Engineer: The target is a DUF86 domain-containing protein: MRDYKLYLSDILESAKKILDYTKNITYDEFMLDSKTIDAVVRNLEIIGEAANKIPEKITALYPEIPWRSMIGMRNLLVHEYFGVSIKIIWETIKRDIPDLIKKIENINL

The starting antibody Fv, numbered sequentially along each chain, is: VH: QVQLVQSGGGLVKPGGSLRLSCAASGFTISKQIMSWIRQAPGKGLEWVSDIDPDDSDTEYADFVKGRLTISRDNVKNSMYLHMNSLRVEDTAVYYCARQGISSSVWGQGTLVTVSA VL: EIVMTQSPGTLSLSPGETATLSCRASQMVRRYALAWYQQRRGQAPRLLIYGASDRATDTPDRFRGSGSGTDFILTISRLEPEDFAVYYCQYDGSSPITFGQGTKLEIK

This is the structural model for those sequences.
């Protein structure tokens, strides 16, 4: 039953890796850096995979956390990889990932 | 203020029973993972048991299975450790705790002494 | 079960010095499930470090966690009198949850 604590930790670790990999770079630099894009995409997939494994009894306690968005992004990346805009990935990094980290770290308020 | 206040310890003979109490204030105990951790005199920390949010899904260390039971009373906002068939080696300070990702809240500890 | 082994058992230092405390896991572990606790005499334990290297709420920046795999280090720079306490590492990535046996940091 404590597996969901590990999945929360996986989300948090992967989110922090994404920020680390993309700090101090611009969108134009990101667009041209296929290695960094691949690393970010892999960690977005890990986030969604982990979110999908957290039971509803837990996700219902934290409705402010975007569980469906995380799972949806992973599903899109896995099934329609070339259909995902690099711009959308960048916006996810800049807006959604920092907010997610804050929300996960505040679990057990 | 977020805090856990413990009570219910004491001296008991081997084979005896005891109930430890842990009252929460400043947060809702039923929405948290709650734990019991013990510390024998002069020794280190040892995990005893967890209880999950919302229901009675529980986990226990092997050394206490069948003898100790964790439970929660949502009306009183309290958690309990029901102790039966106590042994001398169960002598310890027992802590209740709320485990967060980046923080934790611990009770002050309750001494249980099991002695003939 | 993952066994956590701490060393040294006791470390004697003076205020202002730097303490280095070691925690070794019996096998490879998920670093993000590795935590450090401080226990001052007569008090309940307090979370210092989570995720091997992230400081918990209200943990001073002189406390630094590091490591991965099987080897983890807590470094305490510029020791203050209140830092002389017992320190435990904890692994919460599997059942049972396990603690190291502790390192006592005592004043020389």
């Amino acid at each position: 039953m404590r597996d969901y604590k590990l999945y929360l930790s996986d989300i948090l670790e992967s989110a922090k890796k994404i920020l680390d990999y993309t700090k101090n770079i611009t969108y134009d630099e990101f667009m041209l850096d296929s290695k960094t894009i691949d690393a970010v995409v892999r960690n977005l997939e890990i986030i969604g995979e982990a979110a999908n494994k957290i039971p509803e009894k837990i996700t219902a306690l934290y409705p402010e956390i975007p569980w469906r968005s995380m799972i949806g992004m992973r599903n899109l990346l896995v099934h329609e990889y070339f259909g995902v805009s690099i711009k959308i990935i960048w916006e996810t990094i800049k807006r959604d990932i920092p907010d997610l980290i804050k929300k996960i770290e505040n679990i057990n308020l | 203020q977020v805090q856990l206040v413990q009570s219910g310890g004491g001296l008991v003979k081997p084979g005896g029973s005891l109930r430890l109490s842990c009252a929460a204030s400043g947060f809702t105990i039923s929405k948290q993972i709650m734990s019991w951790i013990r510390q024998a005199p002069g020794k280190g920390l040892e995990w005893v048991s967890d209880i999950d949010p919302d229901d009675s899904d529980t986990e226990y260390a092997d050394f206490v299975k069948g003898r100790l039971t964790i439970s929660r009373d949502n009306v009183k906002n309290s958690m309990y450790l029901h102790m039966n068939s106590l042994r001398v080696e169960d002598t310890a300070v027992y802590y209740c705790a709320r485990q967060g990702i980046s923080s934790s809240v611990w009770g002050q500890g309750t001494l249980v002494t099991v002695s003939a | 079960e993952i066994v956590m082994t701490q060393s040294p058992g006791t470390l004697s230092l003076s205020p202002g010095e730097t303490a280095t405390l070691s925690c070794r896991a019996s096998q490879m572990v998920r670093r993000y499930a590795l935590a450090w606790y401080q226990q001052r005499r007569g008090q309940a334990p307090r979370l210092l470090i989570y995720g091997a290297s992230d400081r918990a709420t209200d943990t001073p920046d002189r406390f630094r966690g590091s490591g991965s795999g099987t080897d983890f280090i807590l470094t305490i720079s510029r020791l203050e009198p209140e830092d002389f306490a017992v320190y435990y590492c904890q692994y919460d990535g599997s059942s049972p949850i396990t603690f190291g046996q502790g390192t006592k940091l005592e004043i020389k």

Analyst: Every structure and binding outcome here is computed rather than measured.

Engineer: Heavy Asp50 forms a salt bridge with target Arg2. Would you expect heavy Asp50Met to make a stronger or weaker binder?

Analyst: Weaker, by prediction. The variant cannot be placed reliably on the target, but losing the charge opposite Arg2 is a likely cost.

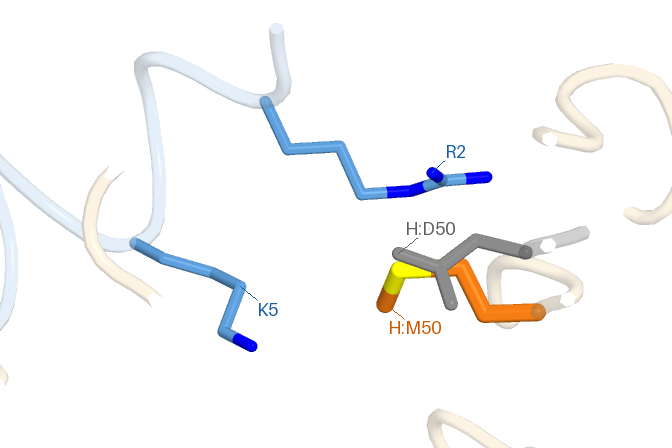
Heavy Asp50Met is shown with the old side chain gray, the new one orange, and target Arg2 and Lys5 blue. Throughout, dashed lines are the polar contacts of just the one model drawn; the text goes by what most predictions agree on, which may be fewer bonds.

Engineer: Heavy Glu59 lies against target Arg2 and pairs with its charge. Does heavy Glu59Asp leave the target bound more firmly than the running best does?

Analyst: No, about as firmly in the model, so it is not kept. The shorter acid loses Arg2 and only grazes target Met1. Heavy Asp52 gains contact with target Tyr4, which may compensate.

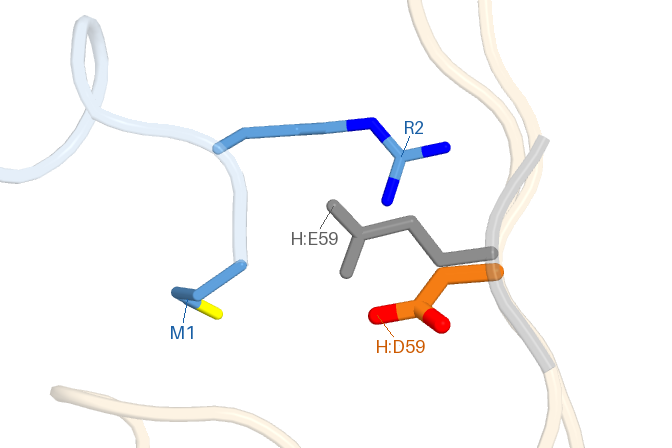
Heavy Glu59Asp is shown with target Met1 and Arg2.

Engineer: Heavy Asp50Glu lengthens the acid that pairs with target Arg2. Is that variant expected to bind less or more avidly?

Analyst: Less avidly, and with no dependable predicted structure. Charge alone seems insufficient here, so side-chain length may matter too.

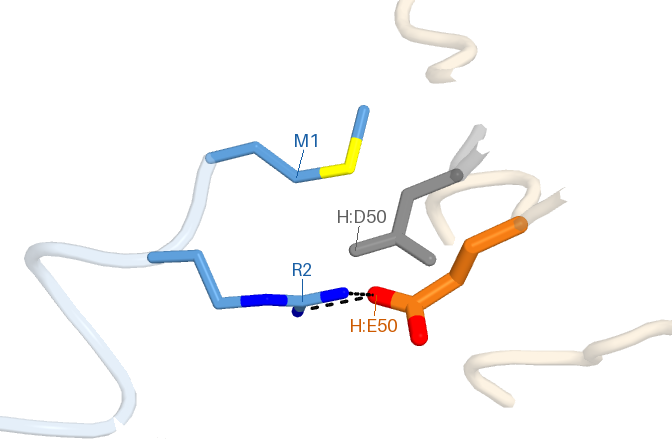
Heavy Asp50Glu appears beside target Met1 and Arg2.

Engineer: Does heavy Asp50Ile, which gives that same partner of target Arg2 a branched hydrophobic side chain, leave binding unchanged?

Analyst: No, predicted binding goes down, and the placement is again uncertain. Together with methionine and glutamate, this suggests a preference for a side chain both short and acidic.

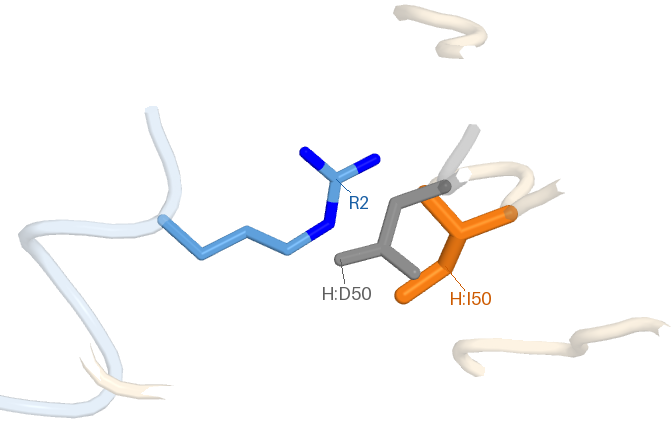
Heavy Asp50Ile is drawn with target Arg2.

Engineer: Light Ser95, in CDR-L3, has no consistent target contact. Would light Ser95His outcompete the running best?

Analyst: No, it is predicted to lose. No trustworthy complex emerges, and the contacts do not explain why.

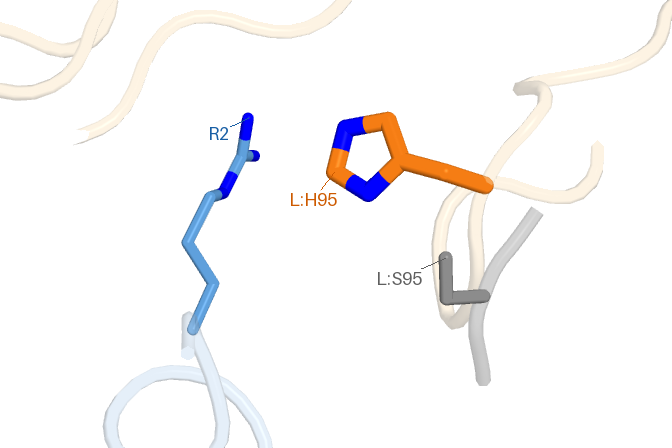
Light Ser95His is shown with target Arg2.

Engineer: Heavy Ile33 rests on target Tyr4 and Lys5, heavy Asp52 pairs with target Lys57, and light Arg30 touches target Leu6 and bridges to Asp10. Would heavy Ile33Leu/heavy Asp52Trp/light Arg30Lys give a stronger or weaker binder?

Analyst: Far weaker, by prediction, with no reliable binding geometry. Swapping a paired acid for bulky tryptophan is a plausible cause, but this step cannot separate the mutations.

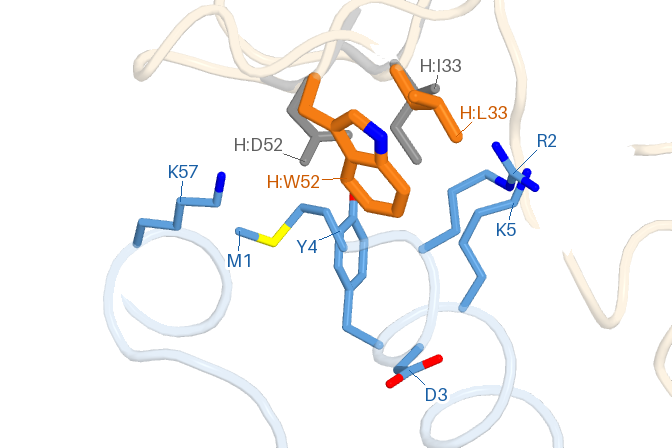
Heavy Asp52Trp and heavy Ile33Leu are laid onto the earlier design's pose, near target Arg2, Tyr4, Lys5 and Lys57.

Engineer: Take heavy Ile33Leu alone, at that contact with target Tyr4 and Lys5. Is the target held more firmly?

Analyst: Yes, more firmly in the model, and this becomes the running best. Leucine meets target Lys5 and Leu109, and heavy Asp52 picks up target Tyr4, although heavy Asp50 loses its salt bridge. The different branching may fit better. The previous step's loss probably involves its other mutations.

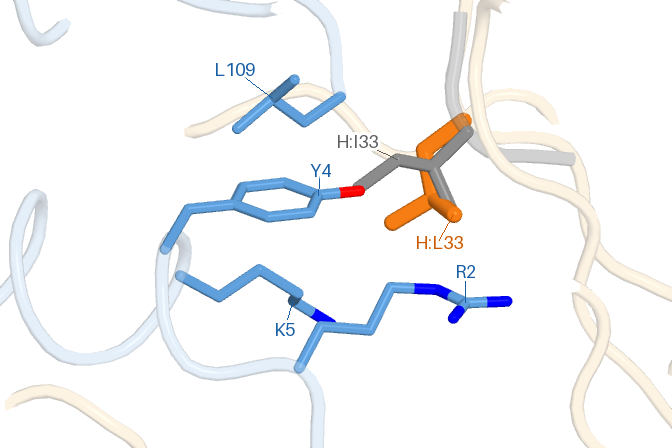
Heavy Ile33Leu appears among target Arg2, Tyr4, Lys5 and Leu109.

Engineer: Heavy Ile51, in CDR-H2, only brushes target Arg2. Does heavy Ile51Trp bind less or more avidly than the running best?

Analyst: Far less avidly, the prediction says, without a credible placement. This position usually faces into the antibody, so tryptophan may distort the loop.

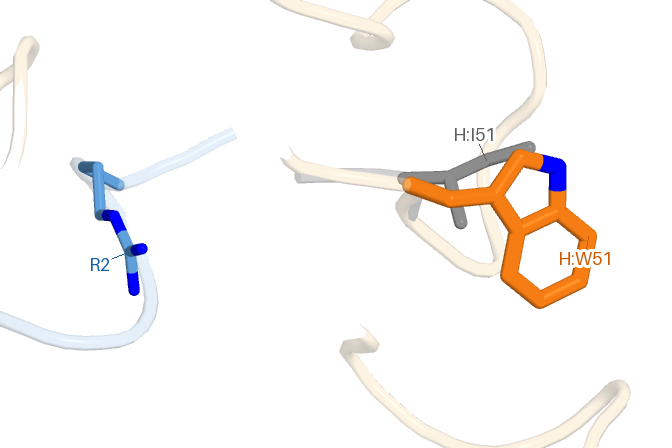
Heavy Ile51Trp is drawn with target Arg2.

Engineer: Light Tyr32, in CDR-L1, sits against Leu12 and Glu13 on a target helix. Does light Tyr32Met leave binding unchanged?

Analyst: No, predicted binding goes up, and the mutation is kept. Methionine touches the same residues, and the bridge from heavy Asp50 to target Arg2 returns. A flexible chain may settle against the helix more easily than a ring.

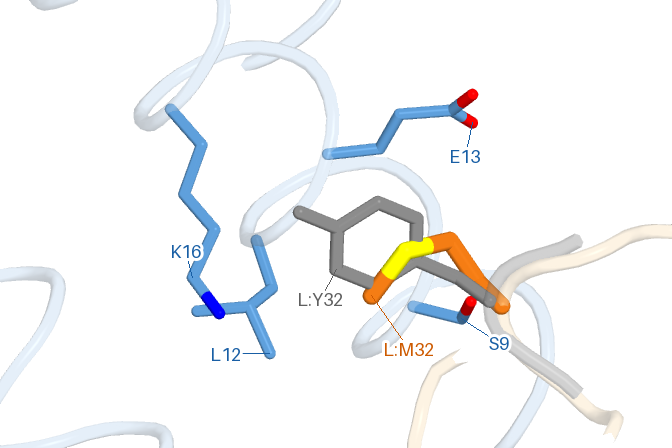
Light Tyr32Met is shown with target Ser9, Leu12, Glu13 and Lys16.

Engineer: Heavy Gln99 grazes target Asn108, while light Arg31 and Ala33 make no lasting contact. Would heavy Gln99Phe/light Arg31Lys/light Ala33Leu outcompete the running best?

Analyst: Yes, it is predicted to, and all three carry forward. Heavy Phe99 forms a backbone-to-backbone hydrogen bond with target Leu109, light Lys31 brushes target Glu13, and light Leu33 covers target Lys5, Leu6 and Ser9. Light Met32 gains target Ser9, and packing on target Lys5 is gained by light Asp92 but lost by heavy Leu33. Filling space along the helix plausibly helps, though no single mutation can be credited.

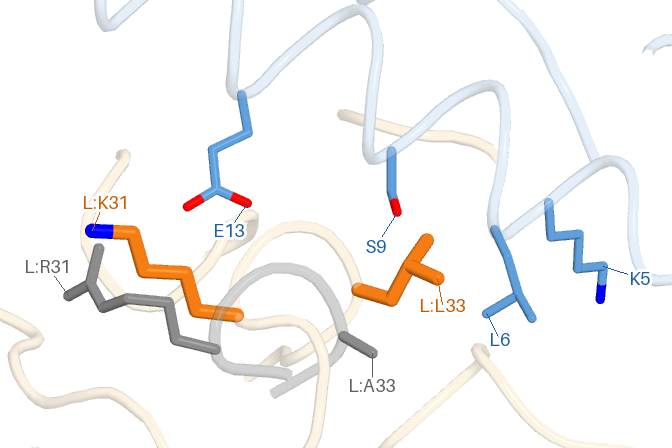
Light Ala33Leu and light Arg31Lys appear with target Lys5, Leu6, Ser9 and Glu13.

Engineer: Heavy Leu33 now leans on target Arg2. Would heavy Leu33Trp make a stronger or weaker binder?

Analyst: Neither; predicted binding is comparable, so leucine stays. Tryptophan reaches target Arg2, Tyr4 and Leu109 and hydrogen-bonds to Tyr4, but heavy Lys31 loses target Leu61. The changes may cancel.

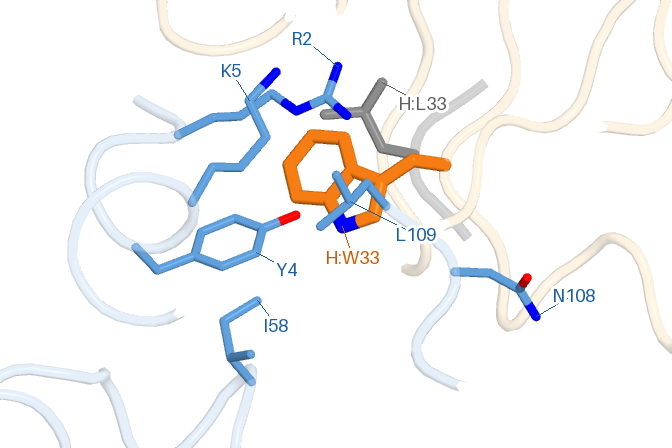
Heavy Leu33Trp is drawn among target Arg2, Tyr4, Lys5 and Leu109.

Engineer: Heavy Leu33 touches target Arg2, heavy Phe99 bonds to target Leu109, and light Leu33 covers target Lys5, Leu6 and Ser9. Does heavy Leu33Ile/heavy Phe99Asn/light Leu33Ile hold the target more firmly?

Analyst: No, far less firmly in the model. Heavy Ile33 shifts to target Tyr4 and Leu109, heavy Asn99 keeps the backbone bond, and light Ile33 only skims target Leu6 and Ser9. Heavy Ser102 also loses its packing against target Glu105. Poorer packing may outweigh the hydrogen bonds gained elsewhere, but the blame cannot be divided.

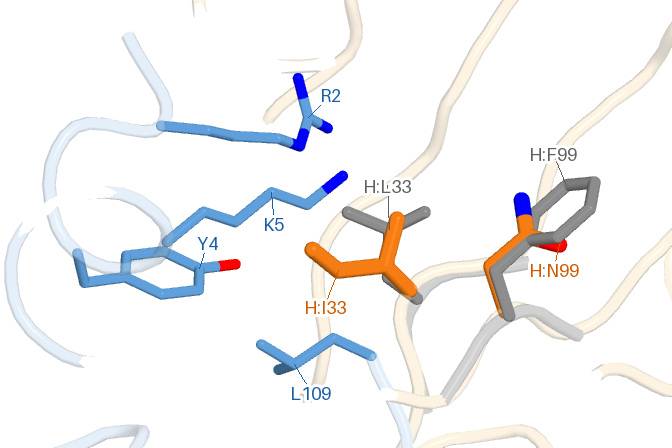
Heavy Leu33Ile and heavy Phe99Asn are shown with target Arg2, Tyr4, Lys5 and Leu109.

Engineer: Heavy Gln32 lightly contacts target Tyr62 and Asn108, heavy Phe99 bonds to target Leu109, and heavy Ser102 touches target Glu105 and bonds to its backbone. Does heavy Gln32Phe/Phe99Arg/Ser102Thr bind less or more avidly?

Analyst: Far less avidly, by prediction. Heavy Phe32 rests on target Asn108 and heavy Thr102 keeps serine's contacts, but heavy Arg99 lands near positively charged target Lys5. Heavy Ile101 gains target Leu8 while losing Glu105 and its backbone bond to Ile107, and light Leu33 loses target Lys5. Charge repulsion is a possible cause, though it is not isolated.

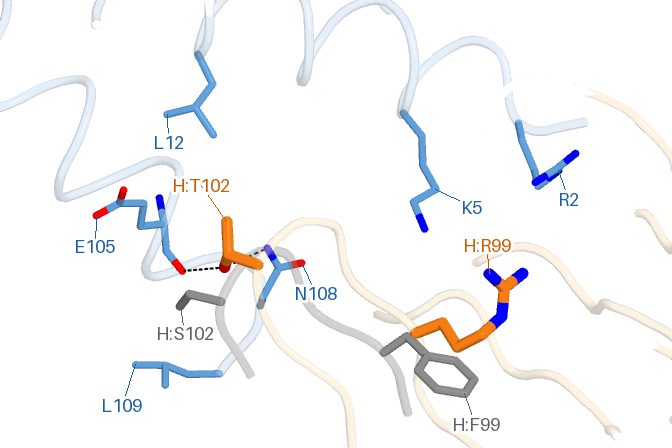
Heavy Ser102Thr and heavy Phe99Arg appear with target Lys5, Glu105, Asn108 and Leu109.

Engineer: Light Ile97 just reaches target Lys5. Does light Ile97Asp leave binding unchanged?

Analyst: Yes, essentially unchanged in the prediction, and it is not kept. Aspartate finds no stable partner on the target. Heavy Leu33 gains target Leu109 and heavy Asp52 gains contacts with target Arg2 and Tyr4, perhaps offset by light Leu33 losing target Lys5.

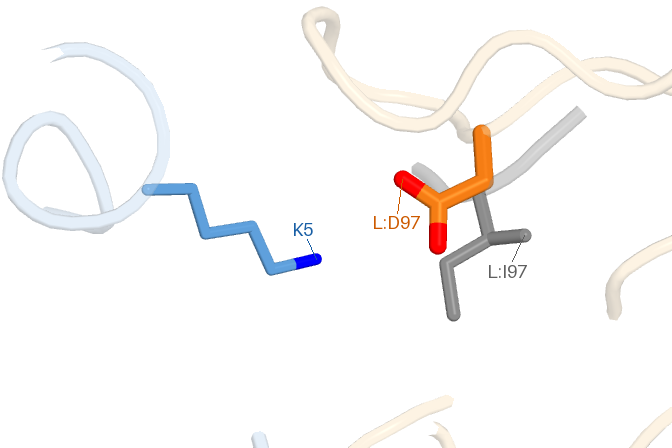
Light Ile97Asp is drawn with target Lys5.

Engineer: Light Arg30 lies on target Leu6 and forms a salt bridge with Asp10. Would light Arg30Asn outcompete the running best?

Analyst: No, it is expected to lose. Asparagine hydrogen-bonds to target Ser9 and Asp10, which apparently cannot replace arginine's charge and reach.

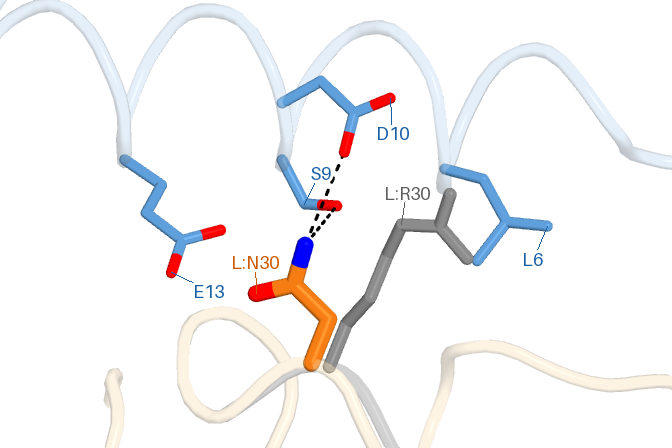
Light Arg30Asn is shown with target Leu6, Ser9, Asp10 and Glu13.

Engineer: Light Asp92 presses against target Lys5 in a salt bridge. Would light Asp92Asn give a stronger or weaker binder?

Analyst: Stronger, by prediction, making it the running best. Asparagine hydrogen-bonds to target Lys5, and heavy Gln32 gains packing against target Asn108. A neutral amide may cost less to shield from water than a charged acid.

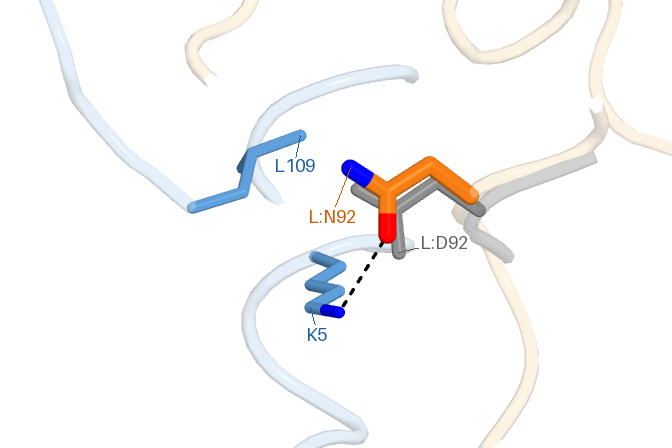
Light Asp92Asn appears with target Lys5 and Leu109.

Engineer: Heavy Gly100 skims target Ile107, Asn108 and Leu109. Heavy Ile101 contacts target Ile104, Glu105 and Leu109 and shares a backbone bond with Ile107. Light Tyr50 touches and hydrogen-bonds to target Glu105. Does heavy Gly100Ala/heavy Ile101Pro/light Tyr50Phe hold the target more firmly?

Analyst: No, far less firmly in the model. Heavy Ala100 meets target Asn106, and heavy Pro101 meets target Leu12, Glu105 and Leu109 without the backbone bond. Light Phe50 still touches target Glu105 but lacks the bonding hydroxyl. Heavy Gln32 and Arg98 lose their bonds to target Asn108, although heavy Leu33 and Pro53 gain contacts. The combination probably disrupts hydrogen bonding along the target's tail.

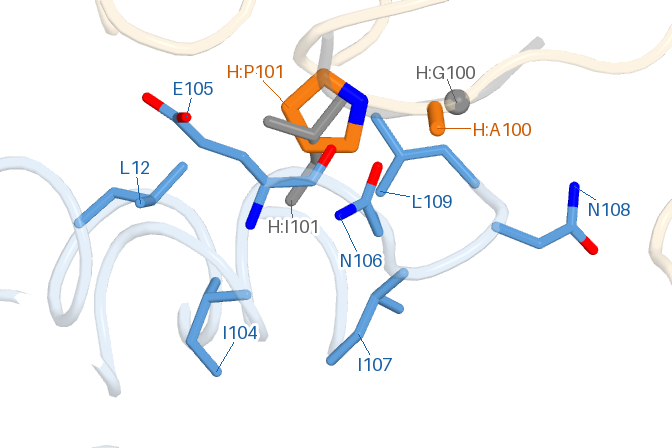
Heavy Ile101Pro and heavy Gly100Ala are drawn with target Leu12 and Ile104 through Leu109.

Engineer: Which design is best overall?

Analyst: The one carrying heavy Ile33Leu/Gln99Phe and light Arg31Lys/Tyr32Met/Ala33Leu/Asp92Asn. Its interface is modelled with confidence, and it is predicted to bind far better than the start.

Its sequence is: VH: QVQLVQSGGGLVKPGGSLRLSCAASGFTISKQLMSWIRQAPGKGLEWVSDIDPDDSDTEYADFVKGRLTISRDNVKNSMYLHMNSLRVEDTAVYYCARFGISSSVWGQGTLVTVSA VL: EIVMTQSPGTLSLSPGETATLSCRASQMVRKMLLAWYQQRRGQAPRLLIYGASDRATDTPDRFRGSGSGTDFILTISRLEPEDFAVYYCQYNGSSPITFGQGTKLEIK

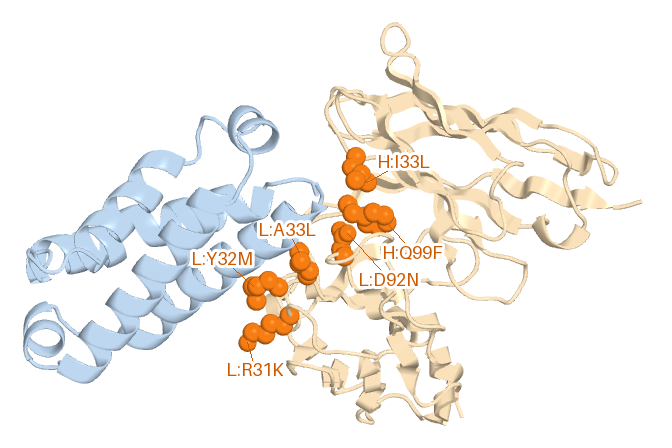
The final complex shows the target in pale blue, the binder in pale orange, and side chains that differ from the start as orange spheres.

Engineer: What does this target want from a binder?

Analyst: The predictions favor acids at heavy 50, 52 and 59 around target Arg2, particularly aspartate at 50. Heavy Asp55 pairs with target Lys57, and light Asp54 with target Lys16. Along the target's first helix, they favor light Arg30 opposite target Asp10, flexible hydrophobic light Met32, and neutral light Asn92 beside target Lys5. Heavy 33 prefers leucine to isoleucine and tolerates tryptophan. Hydrophobic light Leu33 and heavy Phe99 are supported only as part of combinations.

At the target's tail, they favor keeping the backbone bonds of heavy 99 and 101 and the hydrogen bonds from heavy Gln32, Arg98 and Ser102 and light Tyr50. They disfavor tryptophan at heavy 51 and histidine at light 95. With less certainty, since the mutations come in groups, they also argue against bulk at heavy 52, positive charge at heavy 99 and proline at heavy 101.